Q: Which surface of the target does this binder cover?

A: It covers an exposed strand edge, the neighboring helix and nearby loops on the aspartate carbamoyltransferase regulatory chain of Methanocorpusculum labreanum. The 64-residue minibinder pairs its fourth strand with that edge and rests its helix against the target's. All structures and binding outcomes here are computer predictions, not measurements.

Q: Here is the target: MVRAISDGIVISPIKNGTVIDHITPGEGLTVLRILGIRDGTNVTVIVASNVPSSRGGRKDMVKIENRELLKDEVDKIALVAPDATISIIRNFKVSVKKPVEVPKQIIGVIKCPNPNCITNTKEPVQSRFVVHPRGFRCQYCDSLISCEMDIGDYI

And the starting binder: SPFEGKKIEKVTRKGSRLMILARSDDGSYSTFVFDTKKEVSVLGEFDTKKEALRFLKRLDRVLQ

This is the structural model for those sequences.
Amino acid sequence: MVRAISDGIVISPIKNGTVIDHITPGEGLTVLRILGIRDGTNVTVIVASNVPSSRGGRKDMVKIENRELLKDEVDKIALVAPDATISIIRNFKVSVKKPVEVPKQIIGVIKCPNPNCITNTKEPVQSRFVVHPRGFRCQYCDSLISCEMDIGDYI
Amino acid sequence: SPFEGKKIEKVTRKGSRLMILARSDDGSYSTFVFDTKKEVSVLGEFDTKKEALRFLKRLDRVLQ
Repeated sequence: MVRAISDGIVISPIKNGTVIDHITPGEGLTVLRILGIRDGTNVTVIVASNVPSSRGGRKDMVKIENRELLKDEVDKIALVAPDATISIIRNFKVSVKKPVEVPKQIIGVIKCPNPNCITNTKEPVQSRFVVHPRGFRCQYCDSLISCEMDIGDYI
Repeated sequence: SPFEGKKIEKVTRKGSRLMILARSDDGSYSTFVFDTKKEVSVLGEFDTKKEALRFLKRLDRVLQ
């Protein structure tokens, strides 16, 4: 898949796993953090950063061997890389390819930037955000995470 | 060879992590990071050395 990310580097296709493509440049490392890297796993991850995009400009890409993503992982990726596509690879072939979708309501994923929000207290209340034209709005305290802010800092 | 057409400028080893900074003839920089314990390979291309080094710092924090 990413055989030409740098001249002279050939990256082998994966047999089974997930490819997250068209990630906003620089957010591939945020995706890597979201995936959670643990010692001694059977999961190989390849990150290609700042490579040419077929859509023009630059992109990041992440390949994950032998791992399917959980729904909350996909939702987090959608927040940091809203233009990304996810491909499920089975037996060296793309089985499913679809763009990420940002949920209309985002529950238990985003940490509210207001330290006085009820969701940042000892009360057992999950955060709840909705998509806003200018970012993401907390449904409890109306705090806004604006589109100019790095949503990855609040996940 | 993965380094064909590139001059290796710096190699750093930190435990299971090998970090390589290489320069191409056109002045661009490539980063190659292999972590055998975490089973992660990270490759990057940058227009400047400053960008490449900043990326390596970010990556080091992510892999901690």

Each variant is compared with the parent sequence, the best design so far. Binder P2 touches target I9, and binder F55 lies against target L29 and S49. Gain, loss or no change from P2K with F55L?

A: A predicted gain, and this becomes the parent sequence. K2 has no stable contact, while L55 keeps target L29. Binder F46 meets target N50, and binder E45 loses its salt bridge to target R58. Leucine may fit better between the helices, but neither replacement is tested alone.

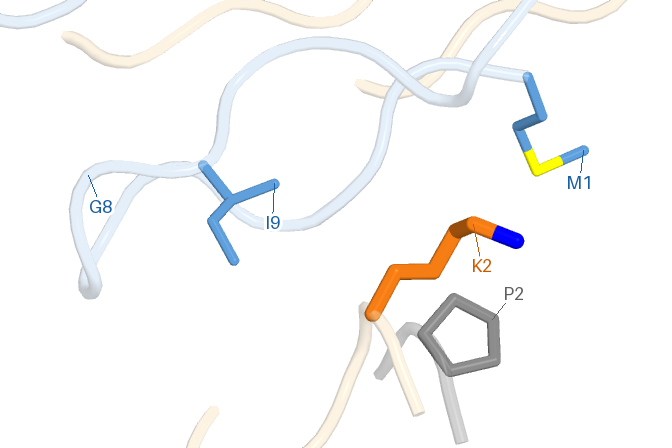
P2K near target M1, G8 and I9, with the old side chain gray, the new one orange and target residues blue. Here and below, any dashes link polar atoms that lie close in one sampled model; some don't hold up in repeat predictions, and the text doesn't count them.

Q: Binder K2 has no regular partner, and E45 hydrogen-bonds through its backbone to target S49 and N50. Does K2W with E45S sacrifice binding strength?

A: No, predicted strength is preserved, and the parent sequence stays. W2 touches target I9 and bonds to the backbone of target V10. S45 keeps both bonds and adds one to target S6. Position 45 probably tolerates the change because it works mainly through its backbone.

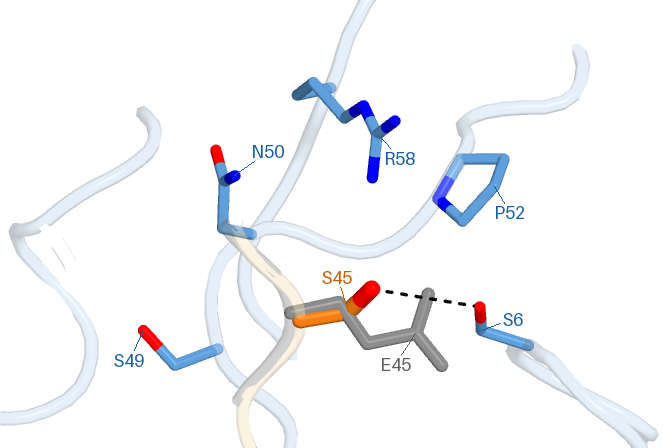
E45S with target S6, S49, N50 and R58.

Q: Binder S41 pairs with target V45 and V47 and touches I46. Binder V42 meets target V47, while R58 and L59 lean on target L29, with R58 also bonding to target G26. Might a variant with S41W, V42Y, R58T and L59I bind more poorly?

A: Yes, far poorer binding is expected, and it is dropped. The binder cannot be placed reliably, so no contacts explain the loss. Tyrosine might be too bulky at 42, but any of the replacements could contribute.

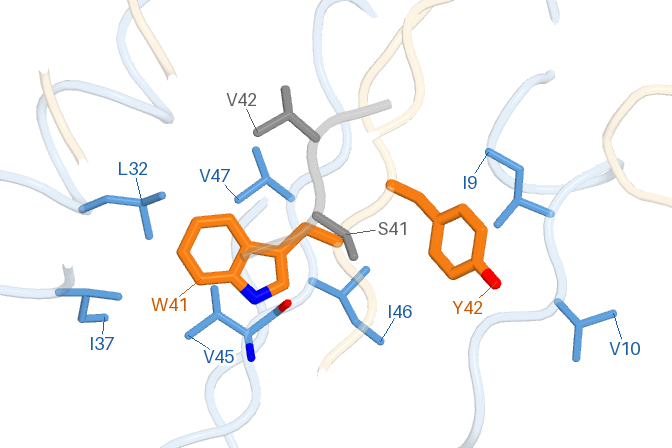
S41W and V42Y with target L32, I37, V45, I46 and V47.

Q: Binder K2 and F34 lack lasting contacts, E39 bonds to target T44 and pairs with V45, and V42 touches target V47. Do K2Y, F34Y, E39P and V42I together improve on the parent sequence?

A: No, predicted binding declines, so none is kept. Neither tyrosine finds a stable partner, and I42 still touches target V47. P39 rests on target T44, losing that hydrogen bond but retaining the backbone bond to V45. Proline is rigid and lacks an amide hydrogen, so it may suit this strand poorly, though its effect is not isolated.

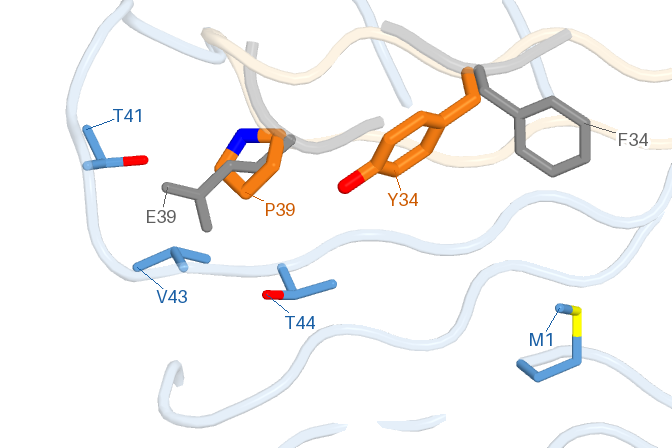
E39P and F34Y with target M1, T41, V43 and T44.

Q: Binder K38 forms a salt bridge with target D39, and L43 touches target V2 while pairing with V47 and S49. Gain, loss or no change from K38F with L43W?

A: Essentially no predicted change, so the parent sequence stands. F38 lies against target I37, R38 and D39. W43 keeps the pairing and reaches target I5, S6 and V10. The new packing may merely offset losing the salt bridge and binder V40's contact with target I37.

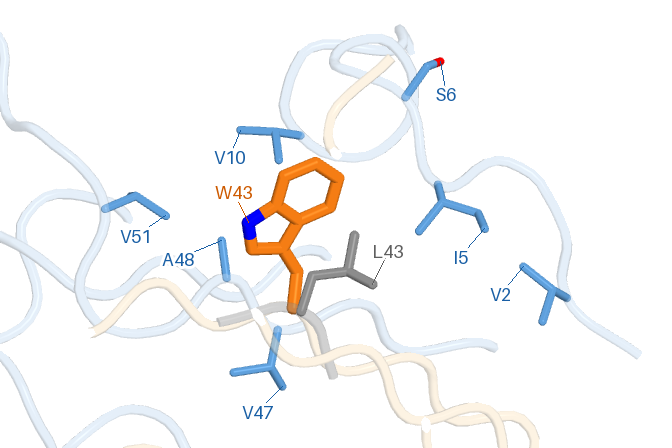
L43W among target V2, I5, S6, V10 and V47.

Q: Binder E39 hydrogen-bonds to target T44 and pairs with V45. Does E39K alone sacrifice binding strength?

A: No, computed strength improves, making this the parent sequence. K39 keeps the pairing, touches target V43 and bonds to the backbone of target N42. Binder K38 trades its salt bridge with target D39 for a bond to the backbone of target R38. Lysine's long, positive side chain probably suits this loop's carbonyl oxygens better than glutamate does.

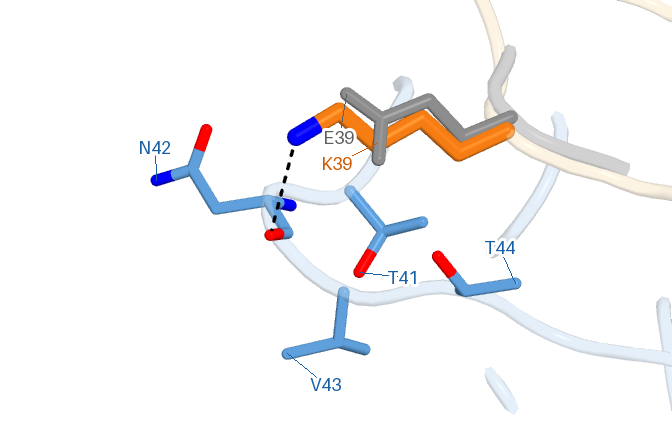
E39K beside target T41, N42, V43 and T44.

Q: Binder K2 has no settled contact, and S41 pairs with target V45 and V47 and touches I46. Binder V42 meets target V47, and L59 meets target L29. Might combining K2P, S41T, V42I and L59A weaken binding?

A: No, it should bind slightly better, and all four enter the parent sequence. P2 has no firm partner, and T41 keeps the pairing. I42 touches target L29 as well as V47, while A59 only grazes L29. Threonine favors strands, and isoleucine may fill room left by alanine, but the credit cannot be divided.

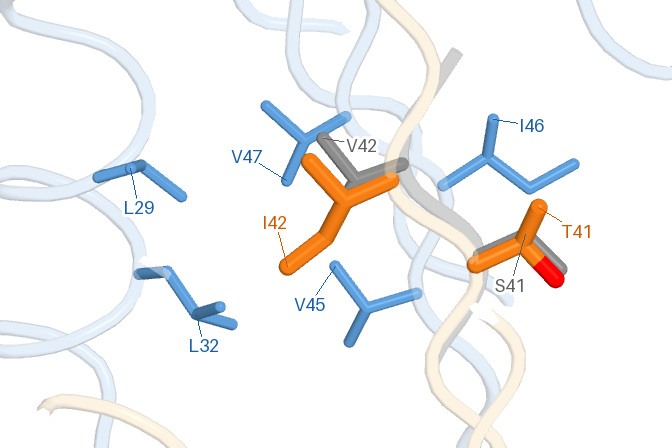
S41T and V42I with target L29, V45, I46 and V47.

Q: Binder L43 now touches target V10 and pairs with V47 and S49. Does L43V bind better than the parent sequence?

A: No, modelled binding is on a par, so leucine stays. V43 keeps the pairing and contacts target I5, I9 and A48. The backbone bonds seem to matter more here than side-chain size.

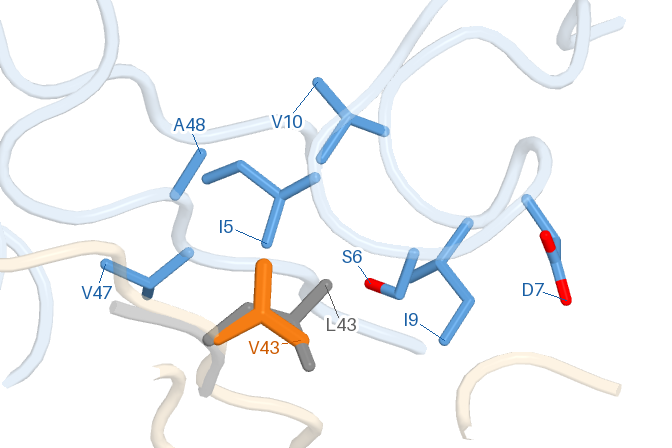
L43V with target I5, I9, V10 and A48.

Q: A59, in the binder's helix, just brushes target L29. Gain, loss or no change from A59Y?

A: A predicted loss, so alanine remains. Y59 reaches target L32, but binder I42 loses target L29. The large ring probably disturbs the packing against the target's helix.

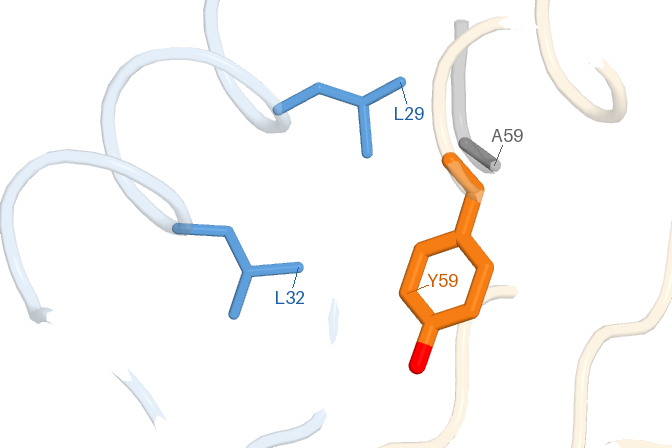
A59Y with target L29 and L32.

Q: Further along that binder helix, V62 rests on target L32. Does V62F cost binding strength?

A: No, strength is expected to hold, and the parent sequence is unchanged. F62 contacts target L29, L32, R33 and R38, but the binder shifts and its K38 leaves target I37. The rearrangement may cancel any benefit from the ring.

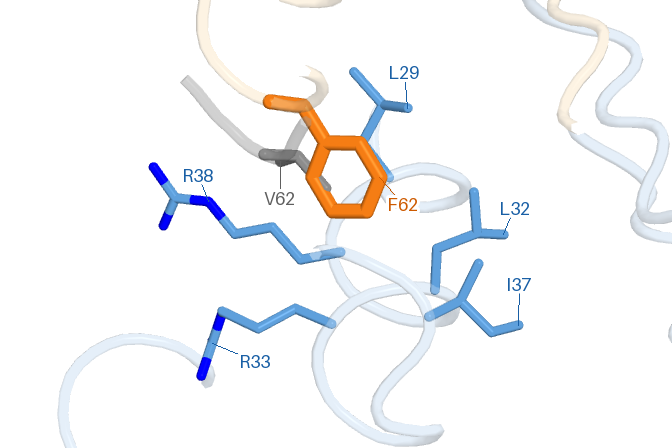
V62F with target L29, L32, R33 and R38.

Q: Binder P2 and D25 have no consistent partners, K38 touches target I37, and L43 meets target V10 from the paired strand. Might a variant with P2I, D25E, K38L and L43V bind more poorly?

A: No, binding should be similar, and it is not carried forward. I2 and E25 remain unengaged, L38 touches target R38 and D39, and V43 again meets target I5, I9 and A48. These look like exchanges of comparable contacts around an intact strand pairing.

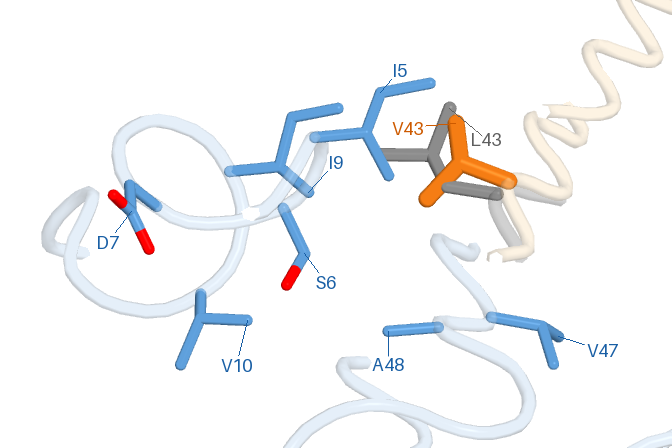
L43V near target I5, I9, V47 and A48.

Q: Binder T41 pairs through its backbone with target V45 and V47. Does T41W improve on the parent sequence?

A: No, predicted binding is level, so threonine stays. W41 keeps the pairing and adds packing against target M1, V2 and I46, with no evident benefit. This tolerance suggests that tryptophan alone did not cause the large loss in the earlier variant containing S41W.

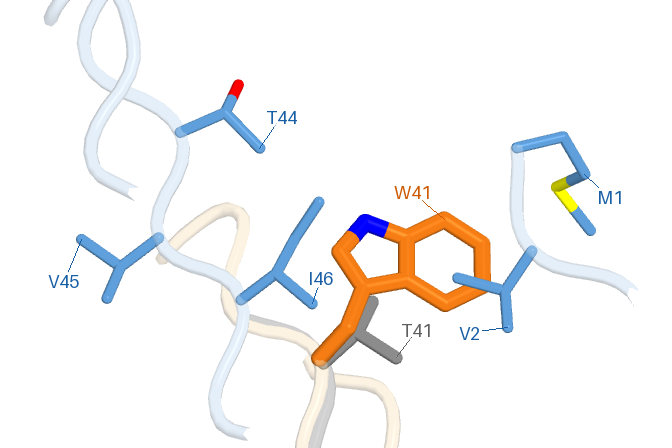
T41W with target M1, V2 and I46.

Q: Binder F34 grazes target I9, K38 touches target I37, and F46 touches target N50. Binder R58 bonds to the backbone of target G26 and leans on L29. Gain, loss or no change from F34S, K38I, F46T and R58L?

A: A large predicted loss, and the parent sequence stands. The binder sits differently: S34 has no stable contact, I38 meets target R38, and T46 only skims target S49. L58 keeps target L29 but loses the hydrogen bond. That lost bond, or removing two aromatics that may support the binder's fold, could be responsible.

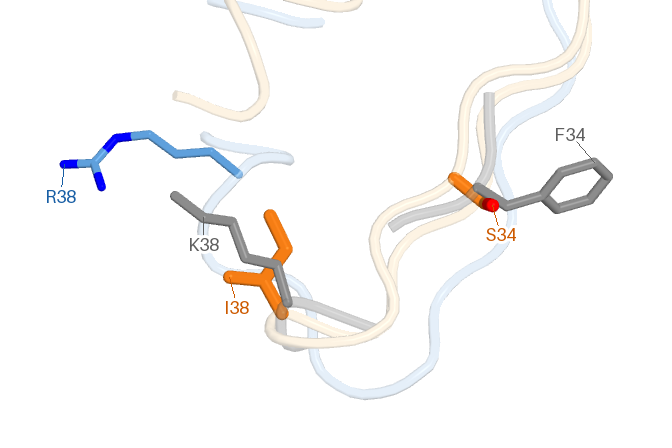
K38I and F34S near target R38, with the old binder overlaid on the new pose.

Q: Binder P2 and M19 make no lasting contact, L43 touches target V10, and L55 touches target L29 and S49. Do P2I, M19L, L43V and L55V sacrifice strength?

A: No, computed strength is about the same, and they are not adopted. I2 reaches target I5, L19 stays unengaged, and V43 meets target I9 and A48. V55 scarcely reaches its partners. New salt bridges, from binder K38 to target D39 and binder E45 to target R3, may compensate.

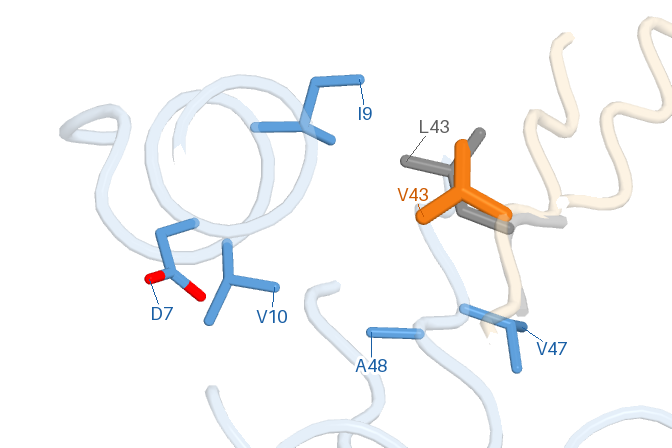
L43V with target I9, V10, V47 and A48.

Q: Which design is best overall?

A: The one carrying E39K, S41T, V42I, F55L and L59A, with proline back at position 2. It is predicted to bind far better than the start, with a confidently modelled interface.

Its sequence is: SPFEGKKIEKVTRKGSRLMILARSDDGSYSTFVFDTKKKVTILGEFDTKKEALRLLKRADRVLQ

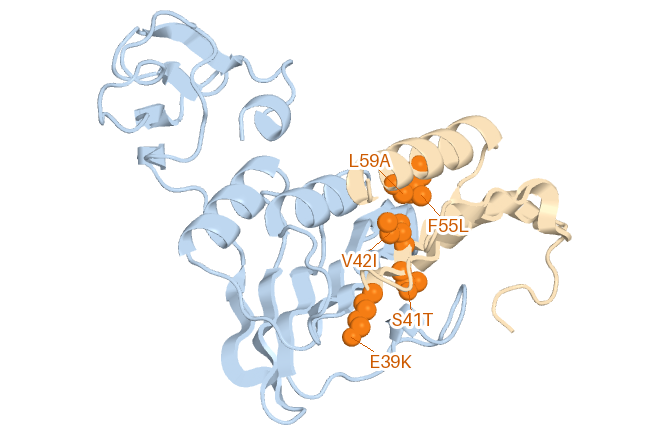
The final complex, with the target pale blue, the binder pale orange and side chains that differ from the start as orange spheres.

Q: What does this target want from a binder?

A: The predictions favor a strand whose positions 39, 41, 43 and 45 make backbone bonds with target V45, V47 and S49. Lysine at binder 39, reaching the target's loop backbone, is the only gain traced to a single replacement. Binder positions 41, 43 and 45 accept varied side chains.

Against target L29, L32 and V47, they favor moderately sized aliphatic residues, such as binder I42, L55 and V62, with alanine preferred over tyrosine at 59. Extra aromatic bulk at binder 41, 43 or 62 brings no clear predicted benefit.

More tentatively, since these replacements came in groups, they favor keeping binder F34, F46 and R58, with the arginine's bond to target G26, and avoiding proline at binder 39 and tyrosine at 42.